The starting design was a 78-residue helical minibinder set against a Vibrionaceae tRNA-uridine aminocarboxypropyltransferase. All structures and binding changes were computed, not measured in the lab.

Target: MSRYCSRCHKAHAICICDAIIKIDNPNPVILLQHPDEVSHPKNSACLLSLSLQHSVTFVGEDFSHHPQLNALLADPDITYAVLYPGENAMALSEMAAQGASAKQGVILLDGTWKKAYKMYQLSTNLQALPSIRIDACAPSQYQIRKSRKPGALSTLEAGYMALSQLSGDPTPYQPLLDSFDLLVQRQLAFIPNASKRHD

Starting design: MSEENKGYTEADLDRAAVIFETTYQFADDDIDTDELFKEILKHLNNPKARKLIEKFKKLNKDEEDSYKVYKAFKKYLQ

Structure prediction before any mutation:
């Protein structure tokens, strides 16, 4: 029997799968994961996908001819947009305002900045979709991001912000943040206080 | 189970696995990674574990190479 959970890929001693609160998200999520991100310890995409009732994950780099993805994109009842900060990216608040006649879905690219760029540049079907960006938030609303080196949002943070802004209500998505905090708390319980430095 | 792990309890291996993963995850943050490696060795101190820890220390600044060492440690403890 493996020491590591087959669902979340964390050691069983810190696994939180039984504590995850499943969210009924009316805006479906497609998670496109770079192969190097699967089971990566710094990657939060797994926690996001486990927390959402309406999500699907595909692994690859070039999705142009991915049959299951293209079938989802062809659904006339759902308008998907890619979270990608291109020149013509629409703010999520603008996309939310347009949601009169079709259900809206979000595509997230799971990888480092360089990997996400490569996935987008290789995938002609993604380039044909509208692109969206997360709206700038006041610092108090952006509390899941720690003071660290400059860098991209984690996939969990991106999912939380995209779904919250698209629905106009962050309250149903609070369990995403709570689950992440629980995992971090369990990990930190294993290290000595002398090794923890805050500031 | 690896032959090098004989004489260690599953609890020892569990703690070593969690502490190493936490060390890898927070290596760029304000934590004392040398203390965390010492903590790992309190629970798992054999030649294989020491070799992987030393290799990780030398490669910590190269994301791809340090990730390869992390995967080797994870497979070793699986």
């Amino acid at each position: 029997m493996s020491r590591y959970c087959s669902r979340c890929h964390k050691a069983h001693a810190i696994c939180i799968c039984d504590a995850i609160i499943k969210i009924d998200n009316p805006n479906p999520v497609i998670l496109l994961q770079h192969p190097d991100e699967v089971s990566h310890p710094k990657n939060s995409a797994c926690l996001l996908s486990l927390s959402l009732q309406h999500s699907v994950t595909f692994v690859g780099e070039d999705f142009s001819h991915h049959p299951q993805l293209n079938a989802l994109l062809a659904d006339p009842d759902i308008t998907y947009a890619v979270l990608y900060p291109g020149e013509n990216a629409m703010a999520l608040s603008e996309m939310a305002a347009q949601g009169a006649s079709a259900k809206q879905g979000v595509i997230l690219l799971d990888g480092t900045w360089k990997k996400a760029y490569k996935m987008y540049q290789l995938s002609t079907n993604l380039q044909a979709l509208p692109s969206i960006r997360i709206d700038a938030c006041a610092p108090s609303q952006y509390q899941i991001r720690k003071s660290r080196k400059p860098g991209a949002l984690s996939t969990l943070e991106a999912g939380y912000m995209a779904l919250s802004q698209l629905s106009g209500d962050p309250t149903p998505y609070q369990p995403l943040l709570d689950s992440f905090d629980l995992l971090v708390q369990r990990q930190l319980a294993f290290i000595p206080n002398a090794s923890k430095r805050h500031d | 189970m690896s032959e090098e792990n004989k004489g260690y309890t599953e609890a020892d291996l569990d703690r070593a696995a969690v502490i190493f993963e936490t060390t890898y995850q927070f290596a760029d943050d304000d934590i004392d990674t040398d203390e965390l490696f010492k903590e790992i060795l309190k629970h798992l101190n054999n030649p294989k574990a020491r070799k992987l820890i030393e290799k990780f220390k030398k490669l910590n600044k190269d994301e791809e190479d340090s990730y390869k060492v992390y995967k080797a440690f994870k497979k070793y403890l699986q």

The binder's helix 1 supplied most of the interface: E10, L13 and D14 surrounded target R3, V18 lay against target I14 and F190, and Y24 met the target's H40–K42 loop. Helix 4 also touched that loop, while helix 2 reached target I191 and P192.

For the D14S/I31L design, the predicted strength of binding shrank. D14 had formed a salt bridge with target R3, which the short, neutral serine only grazed. Loop residue 31 stayed peripheral, making the lost charge pair the likelier cause.

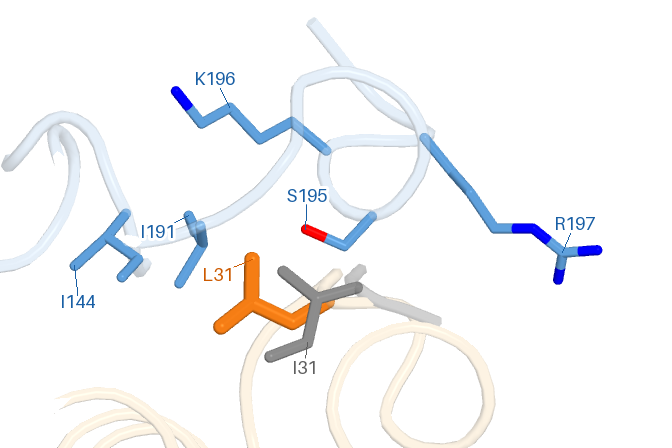
I31L near target I191, S195 and R197, with the old side chain gray, the new one orange and target residues blue. Each close-up shows one of several predicted models, with close polar atoms joined by dashes; some don't hold up in repeat predictions, and the text doesn't count them.

Calculations indicated that V18Q/I19A/Y67F strongly disfavored complex formation relative to the start. No reliable pose emerged. V18 and I19 had covered target F190, and Y67 had met target H40 and P41. Making the first pair smaller or more polar may have spoiled a hydrophobic patch.

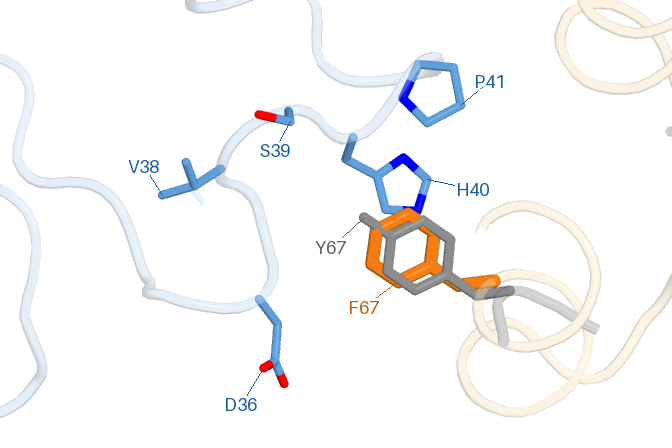
Y67F beside target D36, H40 and P41.

The E10D/V18A design was expected to roughly keep the starting affinity, and was not adopted. Aspartate preserved the salt bridge to target R3, while alanine still touched target F190 but lost I14. As the binder shifted, new contacts with target Y4 and A11 perhaps offset losses at I191 and S195.

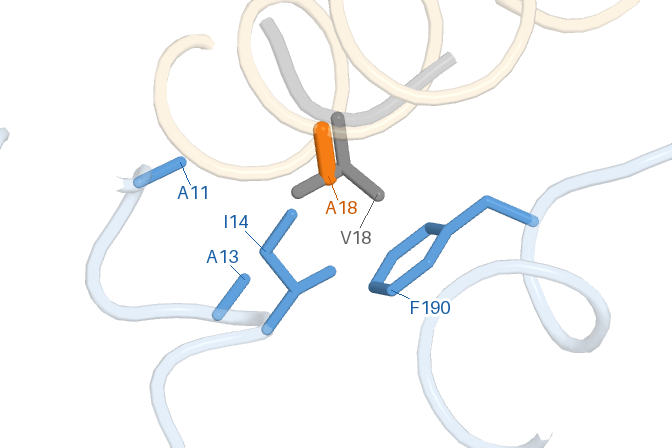
V18A beside target I14 and F190.

Introducing D14Q/D28Q/E63L gave a large decline in predicted binding, with no dependable pose. Loop residues D28 and E63 had only brushed the target, so losing the D14 salt bridge to target R3 was again a plausible cause, though three acids went at once.

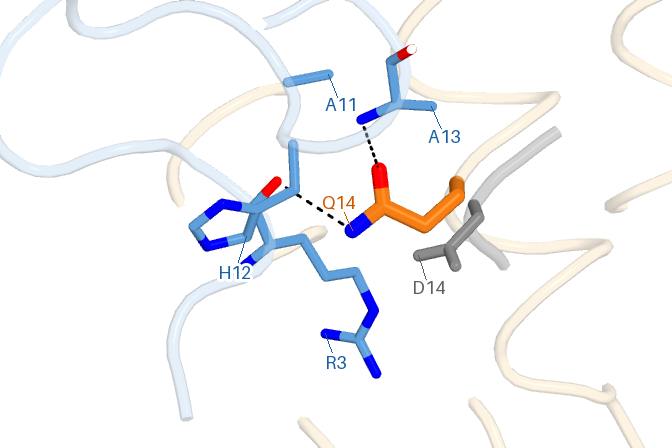
D14Q beside target R3, H12 and A13.

For E4D/T22A, modelled binding grew stronger, making this the best design so far. Residue 4 stayed off the interface. In helix 1, T22 had touched target I191, and alanine met both Q187 and I191. The smaller side chain may have let the helix reseat, bringing A17 against target R3 and Y4.

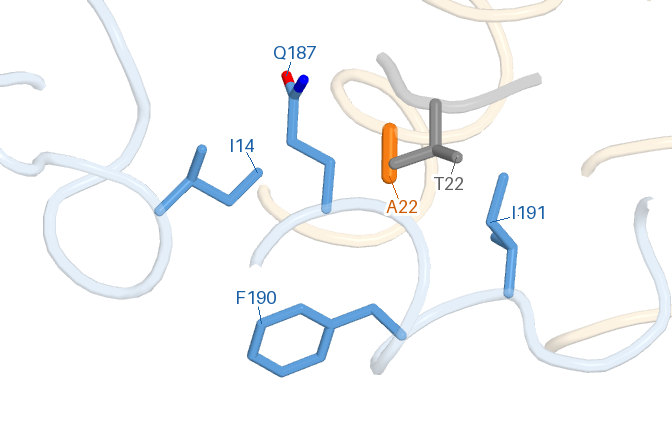
T22A among target Q187, F190 and I191.

On that background, calculations indicated that I19V/Q25S/Y67L favored complex formation, and all three edits were kept. Q25 had hydrogen-bonded to target K10. S25 instead bonded to target Q187 and the P41 backbone, and through its own backbone to target R148. V19 withdrew from target F190, and L67 traded target P41 for D36. The new hydrogen bonds may have outweighed the losses, but no edit was isolated.

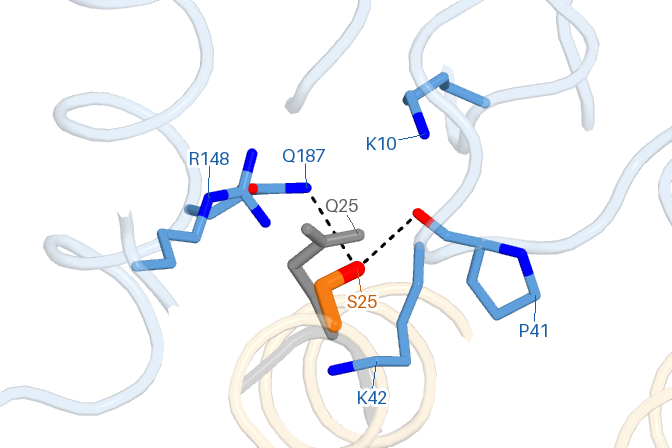
Q25S among target K10, P41, R148 and Q187.

The E10D/L13K/K42E design was predicted to lose much affinity against the best design so far. D10 kept its salt bridge, but K13 put a positive charge beside target R3. In helix 2, binder residue 42 lost its backbone hydrogen bond to target N193, and the pose shifted. Either change could have contributed.

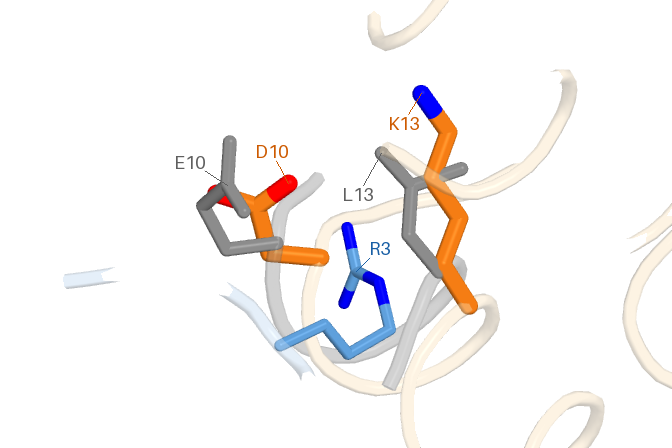
L13K and E10D beside target R3.

Introducing V18Y/H43I/Y70I brought a steep decline in computed binding and left the placement uncertain. V18 had fitted against target A11, I14 and F190, where tyrosine may have been too bulky. The edits also removed two rings: H43 in helix 2, by now resting on target I191 and N193, and Y70 in helix 4, on target P41.

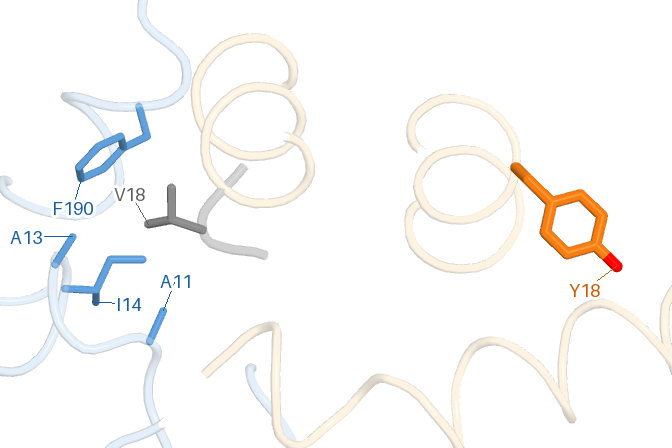
V18Y, laid onto the earlier pose, among target A11, I14 and F190.

For S2N/L13K, the predicted strength of binding persisted about unchanged, and neither edit was kept. Residue 2 made no lasting contact. K13 lay along target R3 as leucine had, its aliphatic stem perhaps compensating for the like charges. This suggested that L13K alone did not explain the earlier E10D/L13K/K42E result.

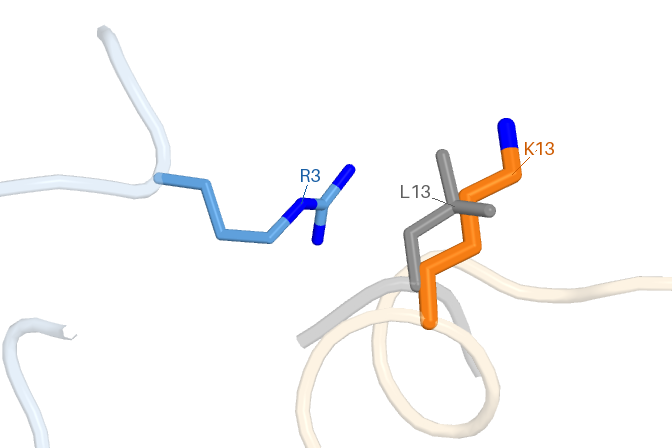
L13K beside target R3.

Calculations indicated that L13K/D14Y/Y24I strongly disfavored complex formation, and no trustworthy pose was found. Since K13 had been tolerated, the likelier causes were removing the D14 charge from target R3 and the flat Y24 ring from target H40 and P41.

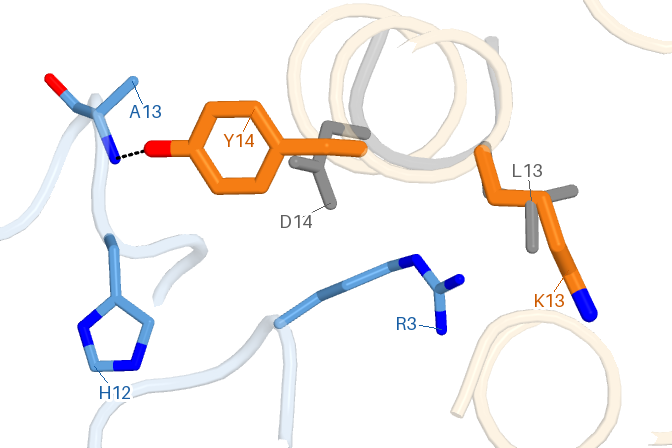
D14Y and L13K near target R3, H12 and A13.

The L13F/V18T/H43F design was expected to lose considerable affinity and could not be placed reliably. Threonine brought a hydroxyl to a position facing nonpolar target A11, I14 and F190. Phenylalanines replaced the leucine at target R3 and the histidine at target I191 and N193. Their separate effects remained unresolved.

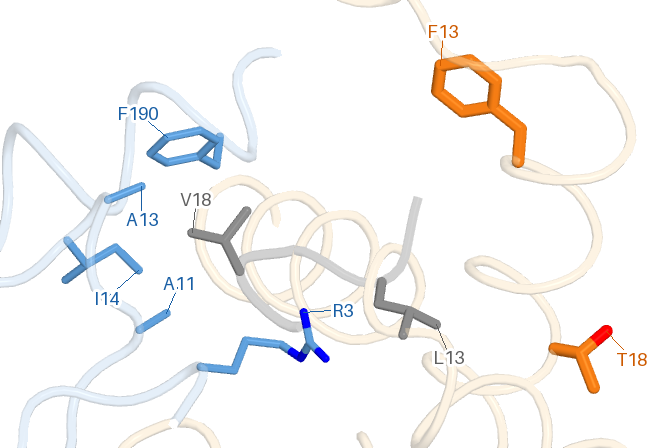
V18T and L13F, laid onto the earlier pose, near target R3, I14 and F190.

Introducing L13W/T23M/L77D produced a sharp decline in predicted binding, without a settled pose. L13 and helix 4's L77 had both lain against target R3, while T23 had only skimmed target I191. A bulky ring and a short acid may have been poor substitutes for leucine packing, even beside an arginine.

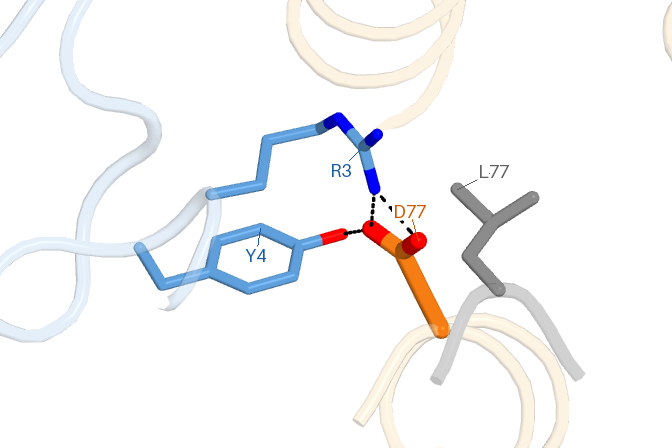
L77D beside target R3 and Y4.

For H43N/Y70F, the modelled strength of binding shrank greatly. Phenylalanine retained tyrosine's contact with target P41, but the smaller asparagine lost histidine's hold on target I191 and N193, and the binder moved. The contacts thus pointed toward position 43.

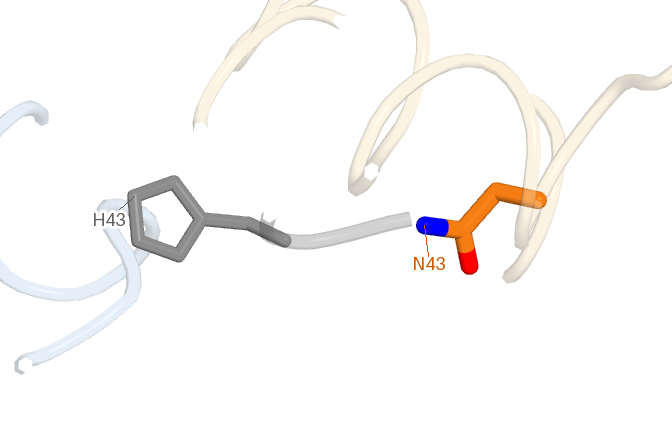
H43N, with the old binder laid onto the new pose and no target residue close enough to draw.

Calculations indicated that L13Q/R15L/E21D strongly disfavored complex formation, leaving the binder's position in doubt. All three edits lay in helix 1, where L13 had rested on target R3 and R15 had only grazed target F190. E21 had lain against target K10 and I14 and hydrogen-bonded to the A11 backbone, which the shorter aspartate may have been unable to reach.

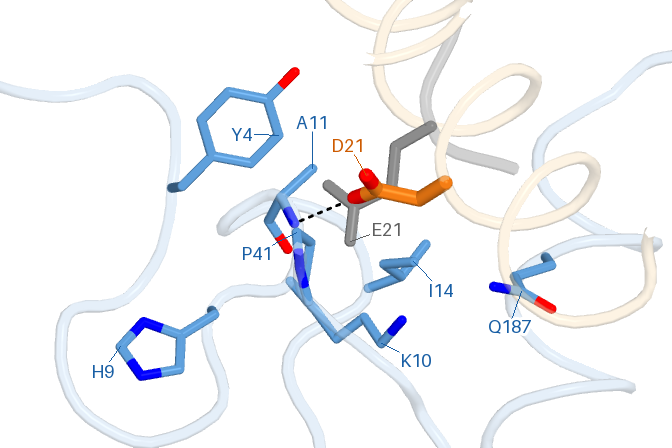
E21D among target K10, A11 and I14.

The M1Q/F26L/Y70F design was predicted to gain affinity, and it became the best design so far. Q1 lay off the interface, and F70 stayed on target P41, apparently needing no hydroxyl. In helix 1, L26 kept phenylalanine's contacts with target Q187, L188 and I191 but gave up V184, while binder Y24 gained target K42. Leucine may have fitted more comfortably, though the contacts did not clearly explain the gain.

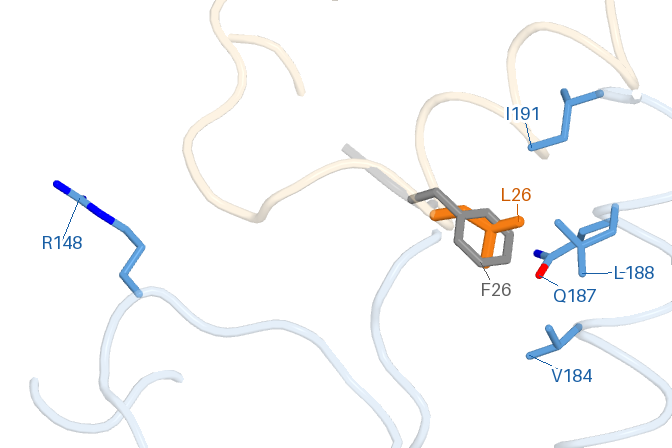
F26L among target V184, Q187, L188 and I191.

Introducing L13K/H43N/A72K gave a large decline in predicted binding. K13 again sat by target R3, and residue 72 in helix 4 made no stable contact before or after. N43 lost histidine's packing against target I191, N193 and A194, and in the shifted pose binder A27 and D29 released target K42. This second large loss with asparagine strengthened the case for histidine.

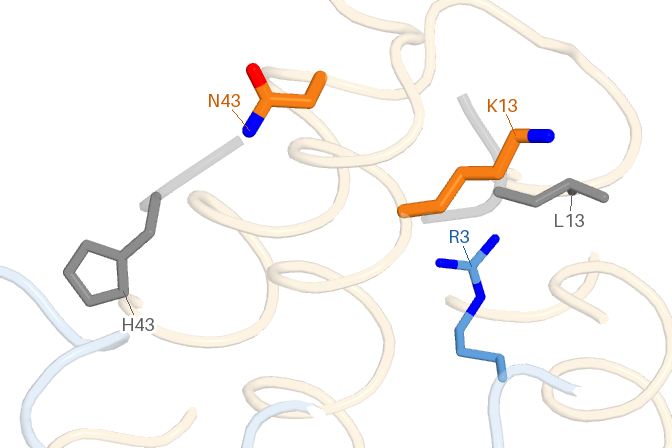
H43N and L13K with target R3, the old binder laid onto the new pose.

The best design overall carried M1Q/E4D/I19V/T22A/Q25S/F26L/Y67L/Y70F and was predicted to bind far better than the start.

Final design: QSEDNKGYTEADLDRAAVVFEATYSLADDDIDTDELFKEILKHLNNPKARKLIEKFKKLNKDEEDSLKVFKAFKKYLQ

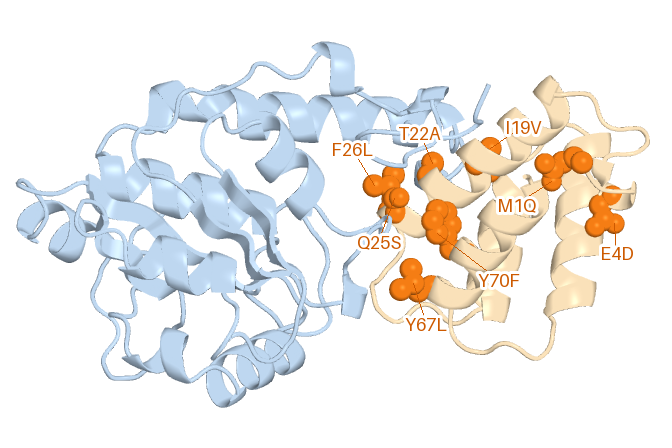
The whole final complex, with the target pale blue, the binder pale orange and side chains that differ from the start as orange spheres.

The predictions favored a binder that surrounded target R3 with acids at positions 10 and 14 and aliphatic chains at 13 and 77. Along helix 1, they favored a small nonpolar residue at 18 against target F190, glutamate at 21 by target K10 and A11, and alanine, serine and leucine at 22, 25 and 26 around target Q187. Aromatic rings at 24 and 70 covered target P41, loop acids at 29 and 30 paired with target K42 and R148, and histidine at 43 held the stretch from target I191 to A194. Designs fared worse when they neutralized 14, made 18 polar or bulky, shortened 21, removed the rings at 24 or 70, or replaced H43, although each such edit came with others.